Designing a nanobody against a Streptomycetaceae kinase

Let's begin with a tryptophan, the next-to-last residue of our target, whose broad ring lies in a loop with several nanobody side chains gathered around it. The target is a serine/threonine protein kinase from Streptomycetaceae, though our sequence may be just one domain of it.

Here is the target: MPTVARAFATAYAEHDAADGGDRSYADAGKRAARLAVGELATDLGQKRPGQEAPWAALRAHQTKQTVKVTSVEVPDGAPAPTPSTAFVRVVYVLTSKPKSGASERRSEQLALRLVHTKFGWRVAELPWA

And here is the starting nanobody: EVQLVESGGGLVQPGGSLRLSCAASGFTFDDYDTIGWVRRAPGKGEELVAYIYLRYNFTWYADSVKGRFTISADISKNTAYLQMNSLRVEDTAVYYCARRNVSKVFSESSPYWGQGTLVTVSS

Co-folded model of the target and the binder:
Amino acid sequence: MPTVARAFATAYAEHDAADGGDRSYADAGKRAARLAVGELATDLGQKRPGQEAPWAALRAHQTKQTVKVTSVEVPDGAPAPTPSTAFVRVVYVLTSKPKSGASERRSEQLALRLVHTKFGWRVAELPWA
Amino acid sequence: EVQLVESGGGLVQPGGSLRLSCAASGFTFDDYDTIGWVRRAPGKGEELVAYIYLRYNFTWYADSVKGRFTISADISKNTAYLQMNSLRVEDTAVYYCARRNVSKVFSESSPYWGQGTLVTVSS
Repeated sequence: MPTVARAFATAYAEHDAADGGDRSYADAGKRAARLAVGELATDLGQKRPGQEAPWAALRAHQTKQTVKVTSVEVPDGAPAPTPSTAFVRVVYVLTSKPKSGASERRSEQLALRLVHTKFGWRVAELPWA
Repeated sequence: EVQLVESGGGLVQPGGSLRLSCAASGFTFDDYDTIGWVRRAPGKGEELVAYIYLRYNFTWYADSVKGRFTISADISKNTAYLQMNSLRVEDTAVYYCARRNVSKVFSESSPYWGQGTLVTVSS
């Protein structure tokens, strides 16, 4: 289940706004939806209101964003994991590299609820992003 | 208009307590919401302090506040709270509440941050 949590955070947060990269802000969500189930998978796969401004900001400098996951842990007040469900906090460093200029880094986190399916672990909910 | 309104800040001595409130306006919290508190000290970046996922009533706290702060929510009053005890000078900041739910955070009508409430801890 930590492997799926890392892969989901990477797919969710990485955007490639260079020429020839992603076509819209929602491309990241579509990649992440492959690791999700239920309403979350549907929601991630759709364009949503409010994505236009962050996409325009990335496109203005053809910024590539990459993710390095630094931890996957159970949050303090979360229920203990079971064989079929788990709550995890994923911490990652987001590096934003414009076509010209210096890269910027910030630490970010996600809160995930994962469920074990017949196809392995999947993200069912994204309570914090 | 849809917004979050923070209140309850003020001036308090070290060791004192404050209770912050975050009221939703123009929409209703539901149990799929996660509500968090973020603080911004003068001249510093943002720090996520705590969050609560309402459906499972589970919480997370930053190490800097763990054991001193308690986040809670009352859906019937459409309000979340941050009880801050044993306050320190380092807790001085503007405190913002934020709402998260991937399907709802990007709704066309809601900024996910309020205007903030100032907490000053000083002798």

We number straight along each chain, without an antibody numbering scheme. Every structure and every effect you'll hear about is computed, with nothing measured at the bench.

That tryptophan is the target's Trp128. Around it, the site includes the loop residues Leu126 and Pro127, strands carrying Phe87, Arg113 and Glu125, a loop from Pro75 to Pro79, and a helix bearing Glu39 and Asp43. The nanobody meets this surface mainly through its binding loops, CDR1, CDR2 and CDR3. Each round makes one or more swaps in the running best, initially the starting design.

1. We examine R100W, in CDR3. The binder's Arg100 rests against the target's Trp128 and Ala129 and hydrogen-bonds to the Ala129 backbone. Predicted binding is greatly diminished, and we keep the arginine. The variant cannot be placed reliably, so we can only infer that a rigid, bulky ring fits poorly where a flexible, charged chain lay.

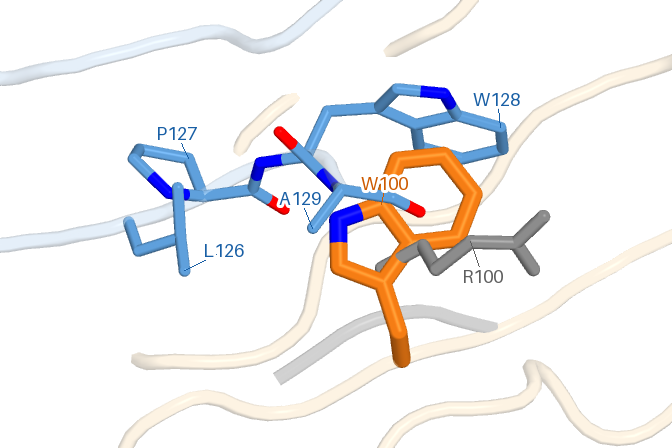
R100W is overlaid on the earlier pose near target Trp128 and Ala129, with the old side chain gray, the new one orange and target residues blue. Each close-up shows one of several predicted models, with close polar atoms joined by dashes; the description keeps to bonds found in a majority of the models.

2. Y56H changes a CDR2 tyrosine that lies against the target's Phe87 and Arg113 and hydrogen-bonds to Arg113 and Glu125. Predicted affinity comes out about flat, so the running best stands. Histidine keeps the packing but makes neither hydrogen bond, which suggests that the ring matters more here than the hydroxyl.

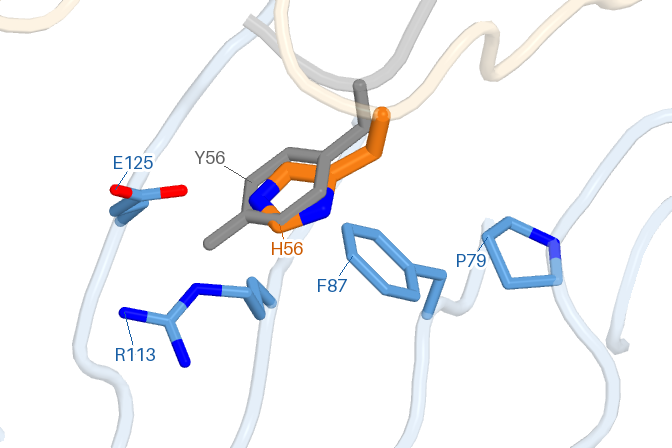
Y56H is shown with target Pro79, Phe87, Arg113 and Glu125.

3. Now take Y56V, R100A and S103Y together. We've met the binder's Tyr56 and Arg100; its Ser103, in CDR3, just grazes the target's Asp43. This variant is predicted to be a far worse binder than the running best, and we drop it. No dependable complex emerges. Shortening two contacting side chains could be responsible, but so could the added bulk at 103.

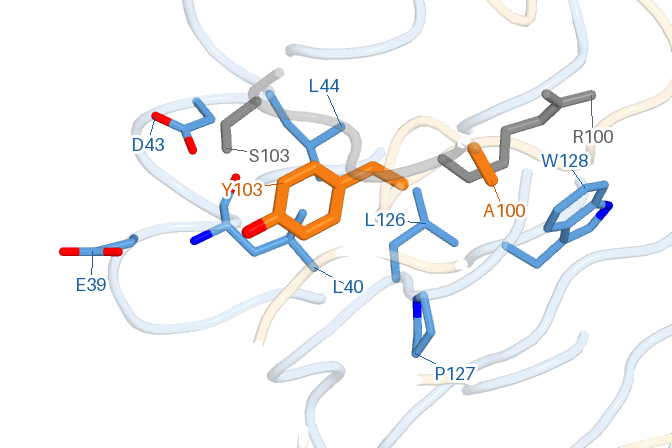
S103Y and R100A are overlaid on the earlier pose near target Glu39, Asp43 and Trp128.

4. Next come I35V, Y51K and T59V. In CDR1, Ile35 brushes the target's Trp128. In CDR2, Tyr51 sits against target Ala111 and Trp128, and Thr59 shares a backbone hydrogen bond with target Gly77. On this prediction, the swaps would make binding much weaker, so none is kept. The variant's position is uncertain. Putting lysine's charge against a nonpolar patch is a plausible cause, though it is not tested alone.

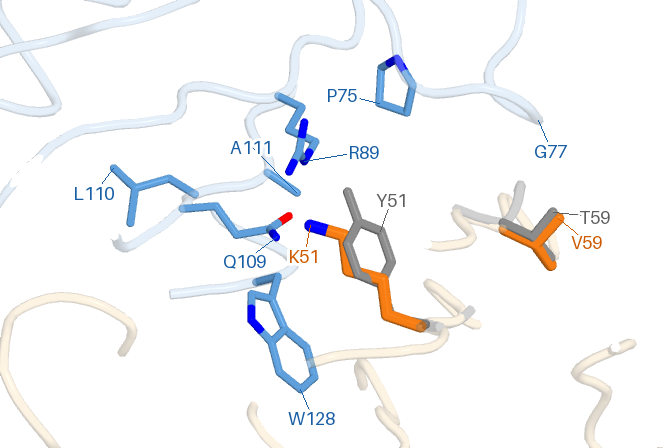
Y51K and T59V are overlaid on the earlier pose near target Gly77, Ala111 and Trp128.

5. Consider Y53W, F106Y and E108F. Tyr53, in CDR2, touches the target's Phe87 and Pro127 and hydrogen-bonds to Glu125. In CDR3, Phe106 skims target Arg48, while Glu108 has no lasting contact. The variant is expected to bind less avidly than the running best, and we set it aside. Trp53 touches Phe87, Arg113, Glu125 and Pro127, but the hydrogen bond is gone, which may contribute. Neither new CDR3 ring settles on the target.

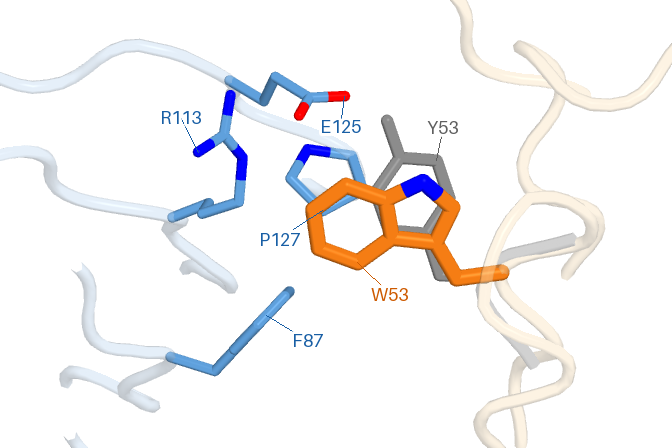
Y53W is shown with target Phe87, Arg113, Glu125 and Pro127.

6. This round combines T34R, T59D and S107A. Thr34, in CDR1, nestles against the target's Pro127 and Trp128 and hydrogen-bonds to the Pro127 backbone. The binder's Thr59 has its backbone bond to Gly77, and Ser107, in CDR3, has no regular partner. With these introduced, modelled affinity falls sharply, and we discard them. There is no trustworthy structure to inspect. Arginine may be too long for threonine's niche, but we cannot separate the three effects.

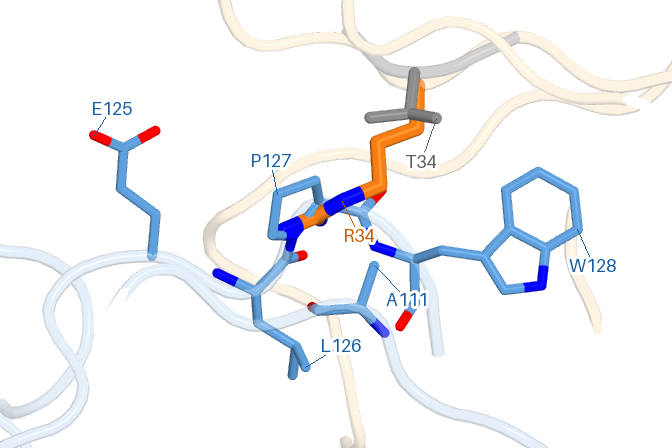
T34R is overlaid on the earlier pose near target Pro127 and Trp128.

7. Here we examine Y53W alone, replacing the tyrosine that spans the target's Phe87, Glu125 and Pro127. Predicted binding is greatly diminished, so tyrosine stays. The variant finds no convincing placement, and this time one swap is responsible, perhaps through extra bulk and the missing hydroxyl. The contacts don't explain why round 5 suffers less.

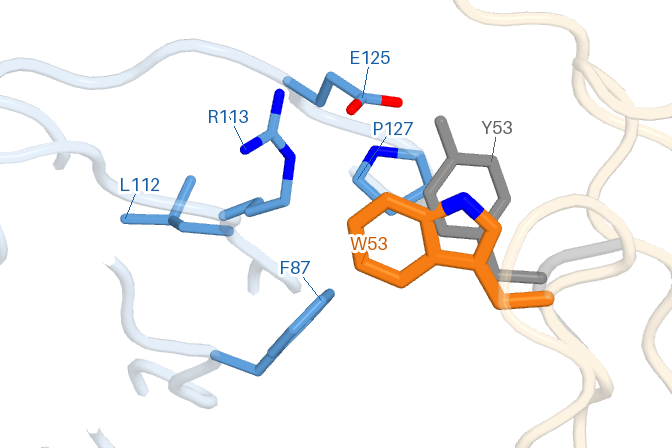
Y53W is shown with target Phe87, Leu112, Arg113, Glu125 and Pro127.

8. F106Y, also alone, adds a hydroxyl to the CDR3 ring that skims the target's Arg48. Computed affinity reads roughly level, and the running best is unchanged. Tyr106 now leans on target Leu44 and Arg48, while the binder's Arg100 loses its bond to Ala129. Closer contact in one place need not improve the whole.

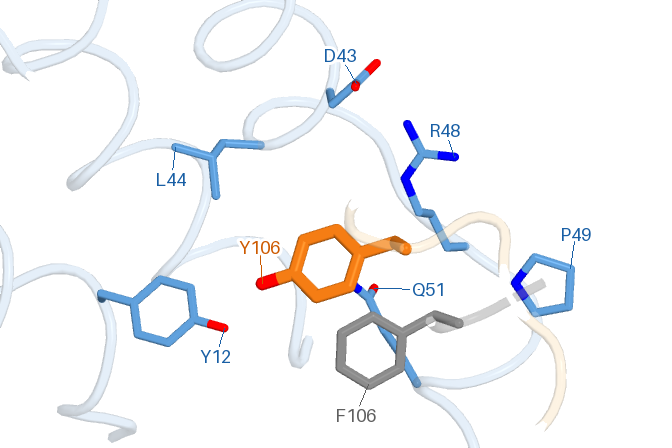
F106Y is shown with target Asp43, Leu44, Arg48 and Pro49.

9. S103R puts a long, positive side chain where the CDR3 serine grazes the target's Asp43. This variant is predicted to be a far better binder than the running best, and it takes over. Yet Arg103 only brushes target Glu39. Elsewhere, the binder's Phe58 gains Ala111 and loses Gly77, Ala98 reaches Trp128, and Arg100 moves its hydrogen bond from the backbone of Ala129 to that of Leu126. Attraction to the acidic helix may help, but the direct contact hardly explains so large a gain.

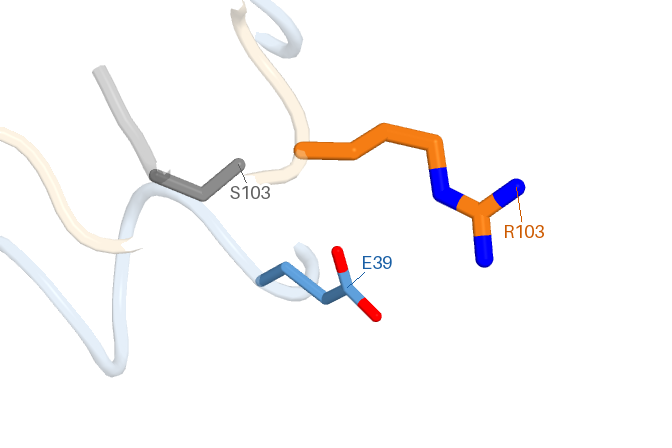
S103R is shown near target Glu39, with the old binder overlaid on the new pose.

10. With Arg103 in place, we turn to F58Y. This CDR2 phenylalanine touches the target's Pro75, Ala78, Pro79, Phe87 and Ala111. On this prediction, the swap would make binding little different, and it is not adopted. Tyr58 keeps all those partners except Ala111, so either ring seems to suit this proline-rich patch.

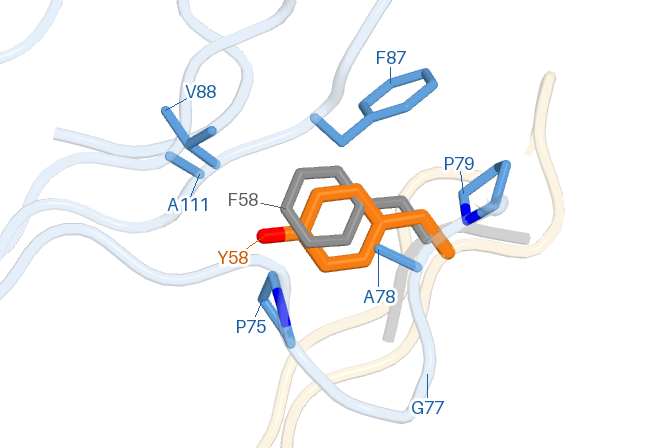
F58Y is shown with target Pro75, Ala78, Pro79, Phe87 and Ala111.

11. Y56N returns to the binder's Tyr56, which still lies against target Phe87 and Arg113. The variant is expected to bind far less avidly than the running best, so we leave it behind. No reliable arrangement is found. Since histidine is tolerated here, a reasonable inference is that these partners favor a flat aromatic ring, which asparagine's small amide cannot replace.

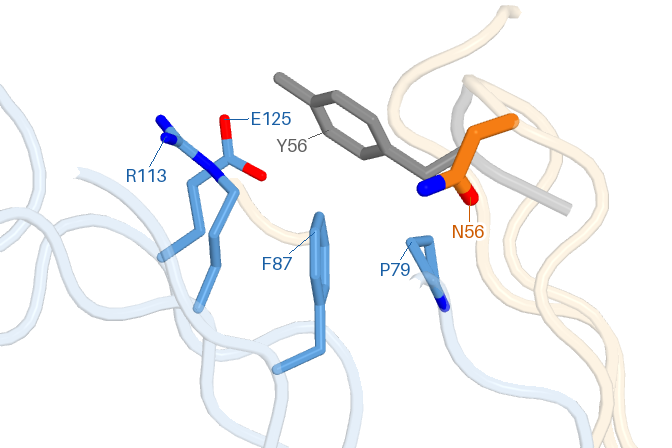
Y56N is overlaid on the earlier pose near target Phe87, Arg113 and Glu125.

12. Now F58Y comes with F106N and P111E. The binder's Phe58 occupies the proline-rich patch. In CDR3, Phe106 lightly touches target Leu40, Asp43 and Arg48, and Pro111 grazes Trp128. With these introduced, predicted affinity rises, and all three enter the running best. Asn106 lies against Asp43 and Arg48 and hydrogen-bonds with Asp43 and the target's Gln46 backbone. Tyr58 trades Pro79 and Ala111 for Gly77 and Pro127, while Glu111 has no stable contact. The binder's Val102 gains a backbone bond with Leu126, though Thr59 loses its own with Gly77. CDR3 may be better seated, but no single swap can claim the credit.

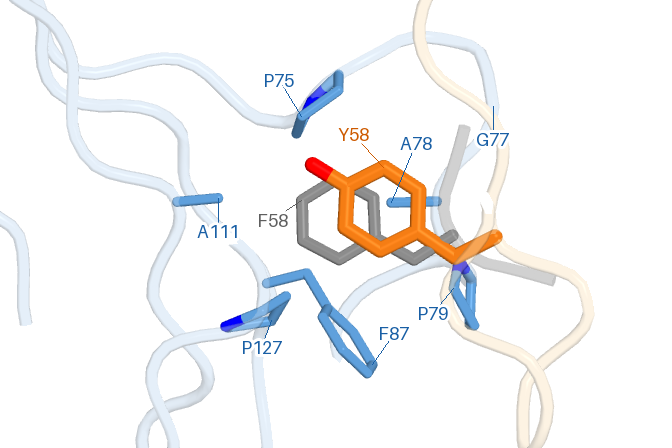
F58Y is shown with target Pro75, Gly77, Ala78, Phe87 and Pro127.

13. V105P changes a CDR3 valine whose backbone hydrogen-bonds to the target's Asp43. Predicted binding is essentially unaffected, and valine stays. Proline has no backbone NH to donate, but it touches target Leu40, Asp43 and Leu126, and the binder's Ser107 picks up a backbone bond to Asp43. These changes may cancel out.

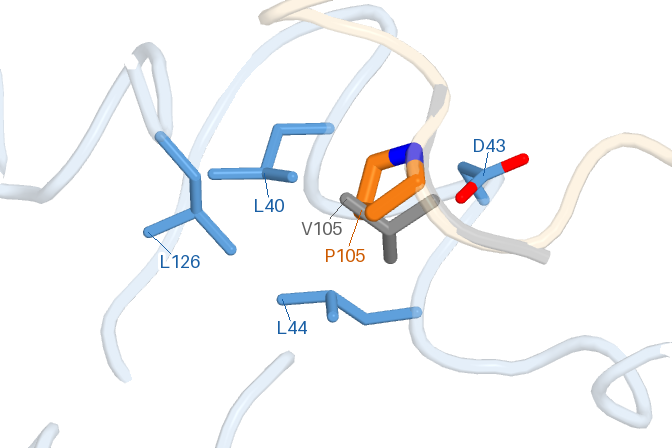
V105P is shown with target Leu40, Asp43, Leu44 and Leu126.

14. T34V, Y51F and Y53F each take a hydroxyl from the binder while roughly preserving shape. Thr34 hydrogen-bonds to the target's Pro127 backbone, Tyr51 rests on Trp128, and Tyr53 hydrogen-bonds to Glu125. Computed affinity comes out lower, so we keep the originals. All three replacements still touch the target, but both hydrogen bonds disappear, as does the backbone link from binder Val102 to Leu126. Those polar contacts probably matter, though we can't say which matters most.

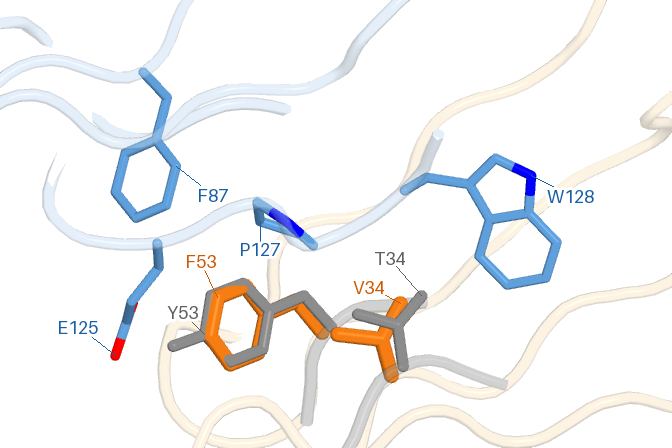
Y53F and T34V are shown with target Phe87, Glu125, Pro127 and Trp128.

15. Take T34L, V102G and N106V. The binder's Thr34 sits at target Pro127 and Trp128, Val102 lies along Glu125, Leu126 and Pro127, and Asn106 engages Asp43, Gln46 and Arg48. This variant is modelled as a far worse binder than the running best, and we drop it. Leu34 keeps the packing without the hydrogen bond, Gly102 retains only the backbone bond, and Val106 loses steady contact. The binder's Arg103 also loses a salt bridge to Glu125. Any of these losses could contribute.

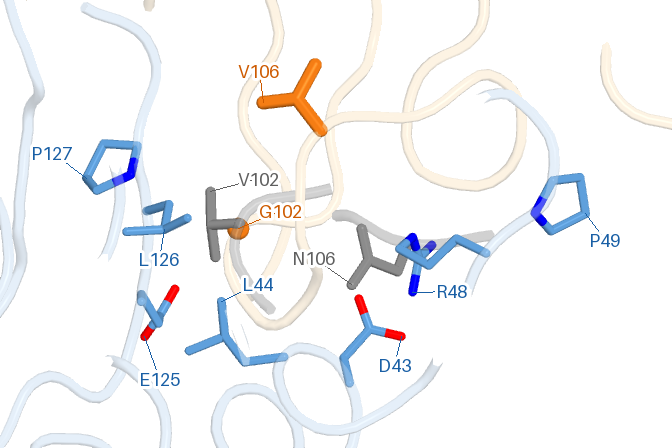
V102G and N106V are shown with target Asp43, Arg48, Glu125, Leu126 and Pro127.

16. Y53R replaces the CDR2 tyrosine that touches target Phe87, Glu125 and Pro127 and hydrogen-bonds to that glutamate. On this prediction, the swap would make binding much weaker, and it is not kept. The nanobody sits differently, with Arg53 touching Leu126 and bonding to the Pro127 backbone instead of pairing with Glu125. Together with Y53W, this suggests a space closely matched to tyrosine.

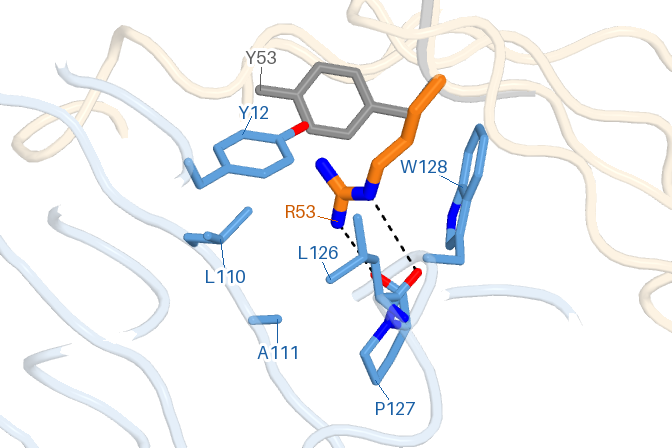
Y53R is shown near target Leu126, Pro127 and Trp128, with the old binder overlaid on the new pose.

17. N106G removes the side chain of the CDR3 asparagine that engages target Asp43, Gln46 and Arg48. The variant is expected to bind about as well as the running best, which stays. Gly106 merely brushes Asp43, but the binder's Arg103 gains a backbone bond with target Leu40, Val105 leans on Asp43, and Arg100 bonds to the Leu126 backbone. The loop apparently compensates, even without the Arg103 bridge to Glu125, so the asparagine looks dispensable.

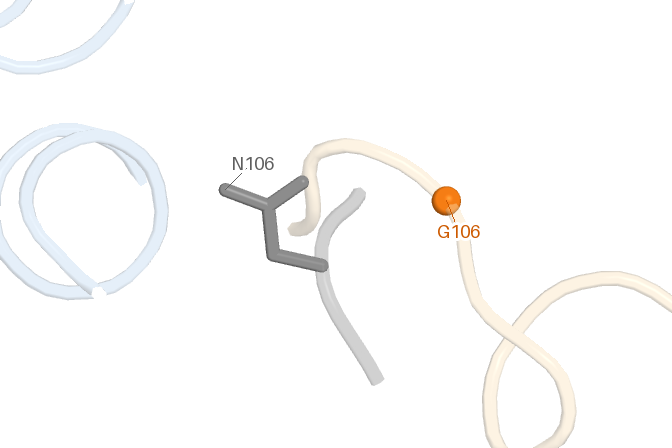
N106G is shown with the old binder overlaid on the new pose.

The overall best is the design from round 12, carrying S103R, F58Y, F106N and P111E. It is predicted to bind far better than the start, and its interface is modelled with confidence.

Here is its sequence: EVQLVESGGGLVQPGGSLRLSCAASGFTFDDYDTIGWVRRAPGKGEELVAYIYLRYNYTWYADSVKGRFTISADISKNTAYLQMNSLRVEDTAVYYCARRNVRKVNSESSEYWGQGTLVTVSS

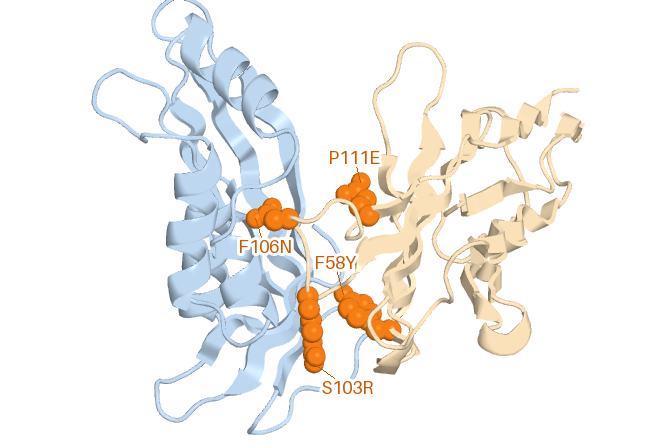
The whole final complex has the target in pale blue, the binder in pale orange and the side chains changed from the start as orange spheres.

So what does this target want? Around its Pro127 and Trp128, the predictions favor keeping the binder's small, hydrogen-bonding Thr34, aromatic Tyr51, flexible Arg100 and compact, nonpolar Val102, although only Arg100 is tested alone. Over the target's Phe87, they favor a row of CDR2 rings: tyrosine at 53, with its hydroxyl reaching Glu125, tyrosine or histidine at 56, and phenylalanine or tyrosine at 58.

The clearest predicted gain is arginine at binder position 103, which in the final design forms salt bridges with target Glu39 and Glu125, while neighboring Lys104 also pairs with Glu39. Binder positions 105 and 106, beside the target's Asp43, are more forgiving. The predictions argue against tryptophan at 53 or 100, arginine at 53, losing the ring at 56, and stripping the hydroxyls from 34, 51 and 53 together. In short, they favor a closely fitted aromatic core, with positive charge in CDR3 facing the target's acidic residues.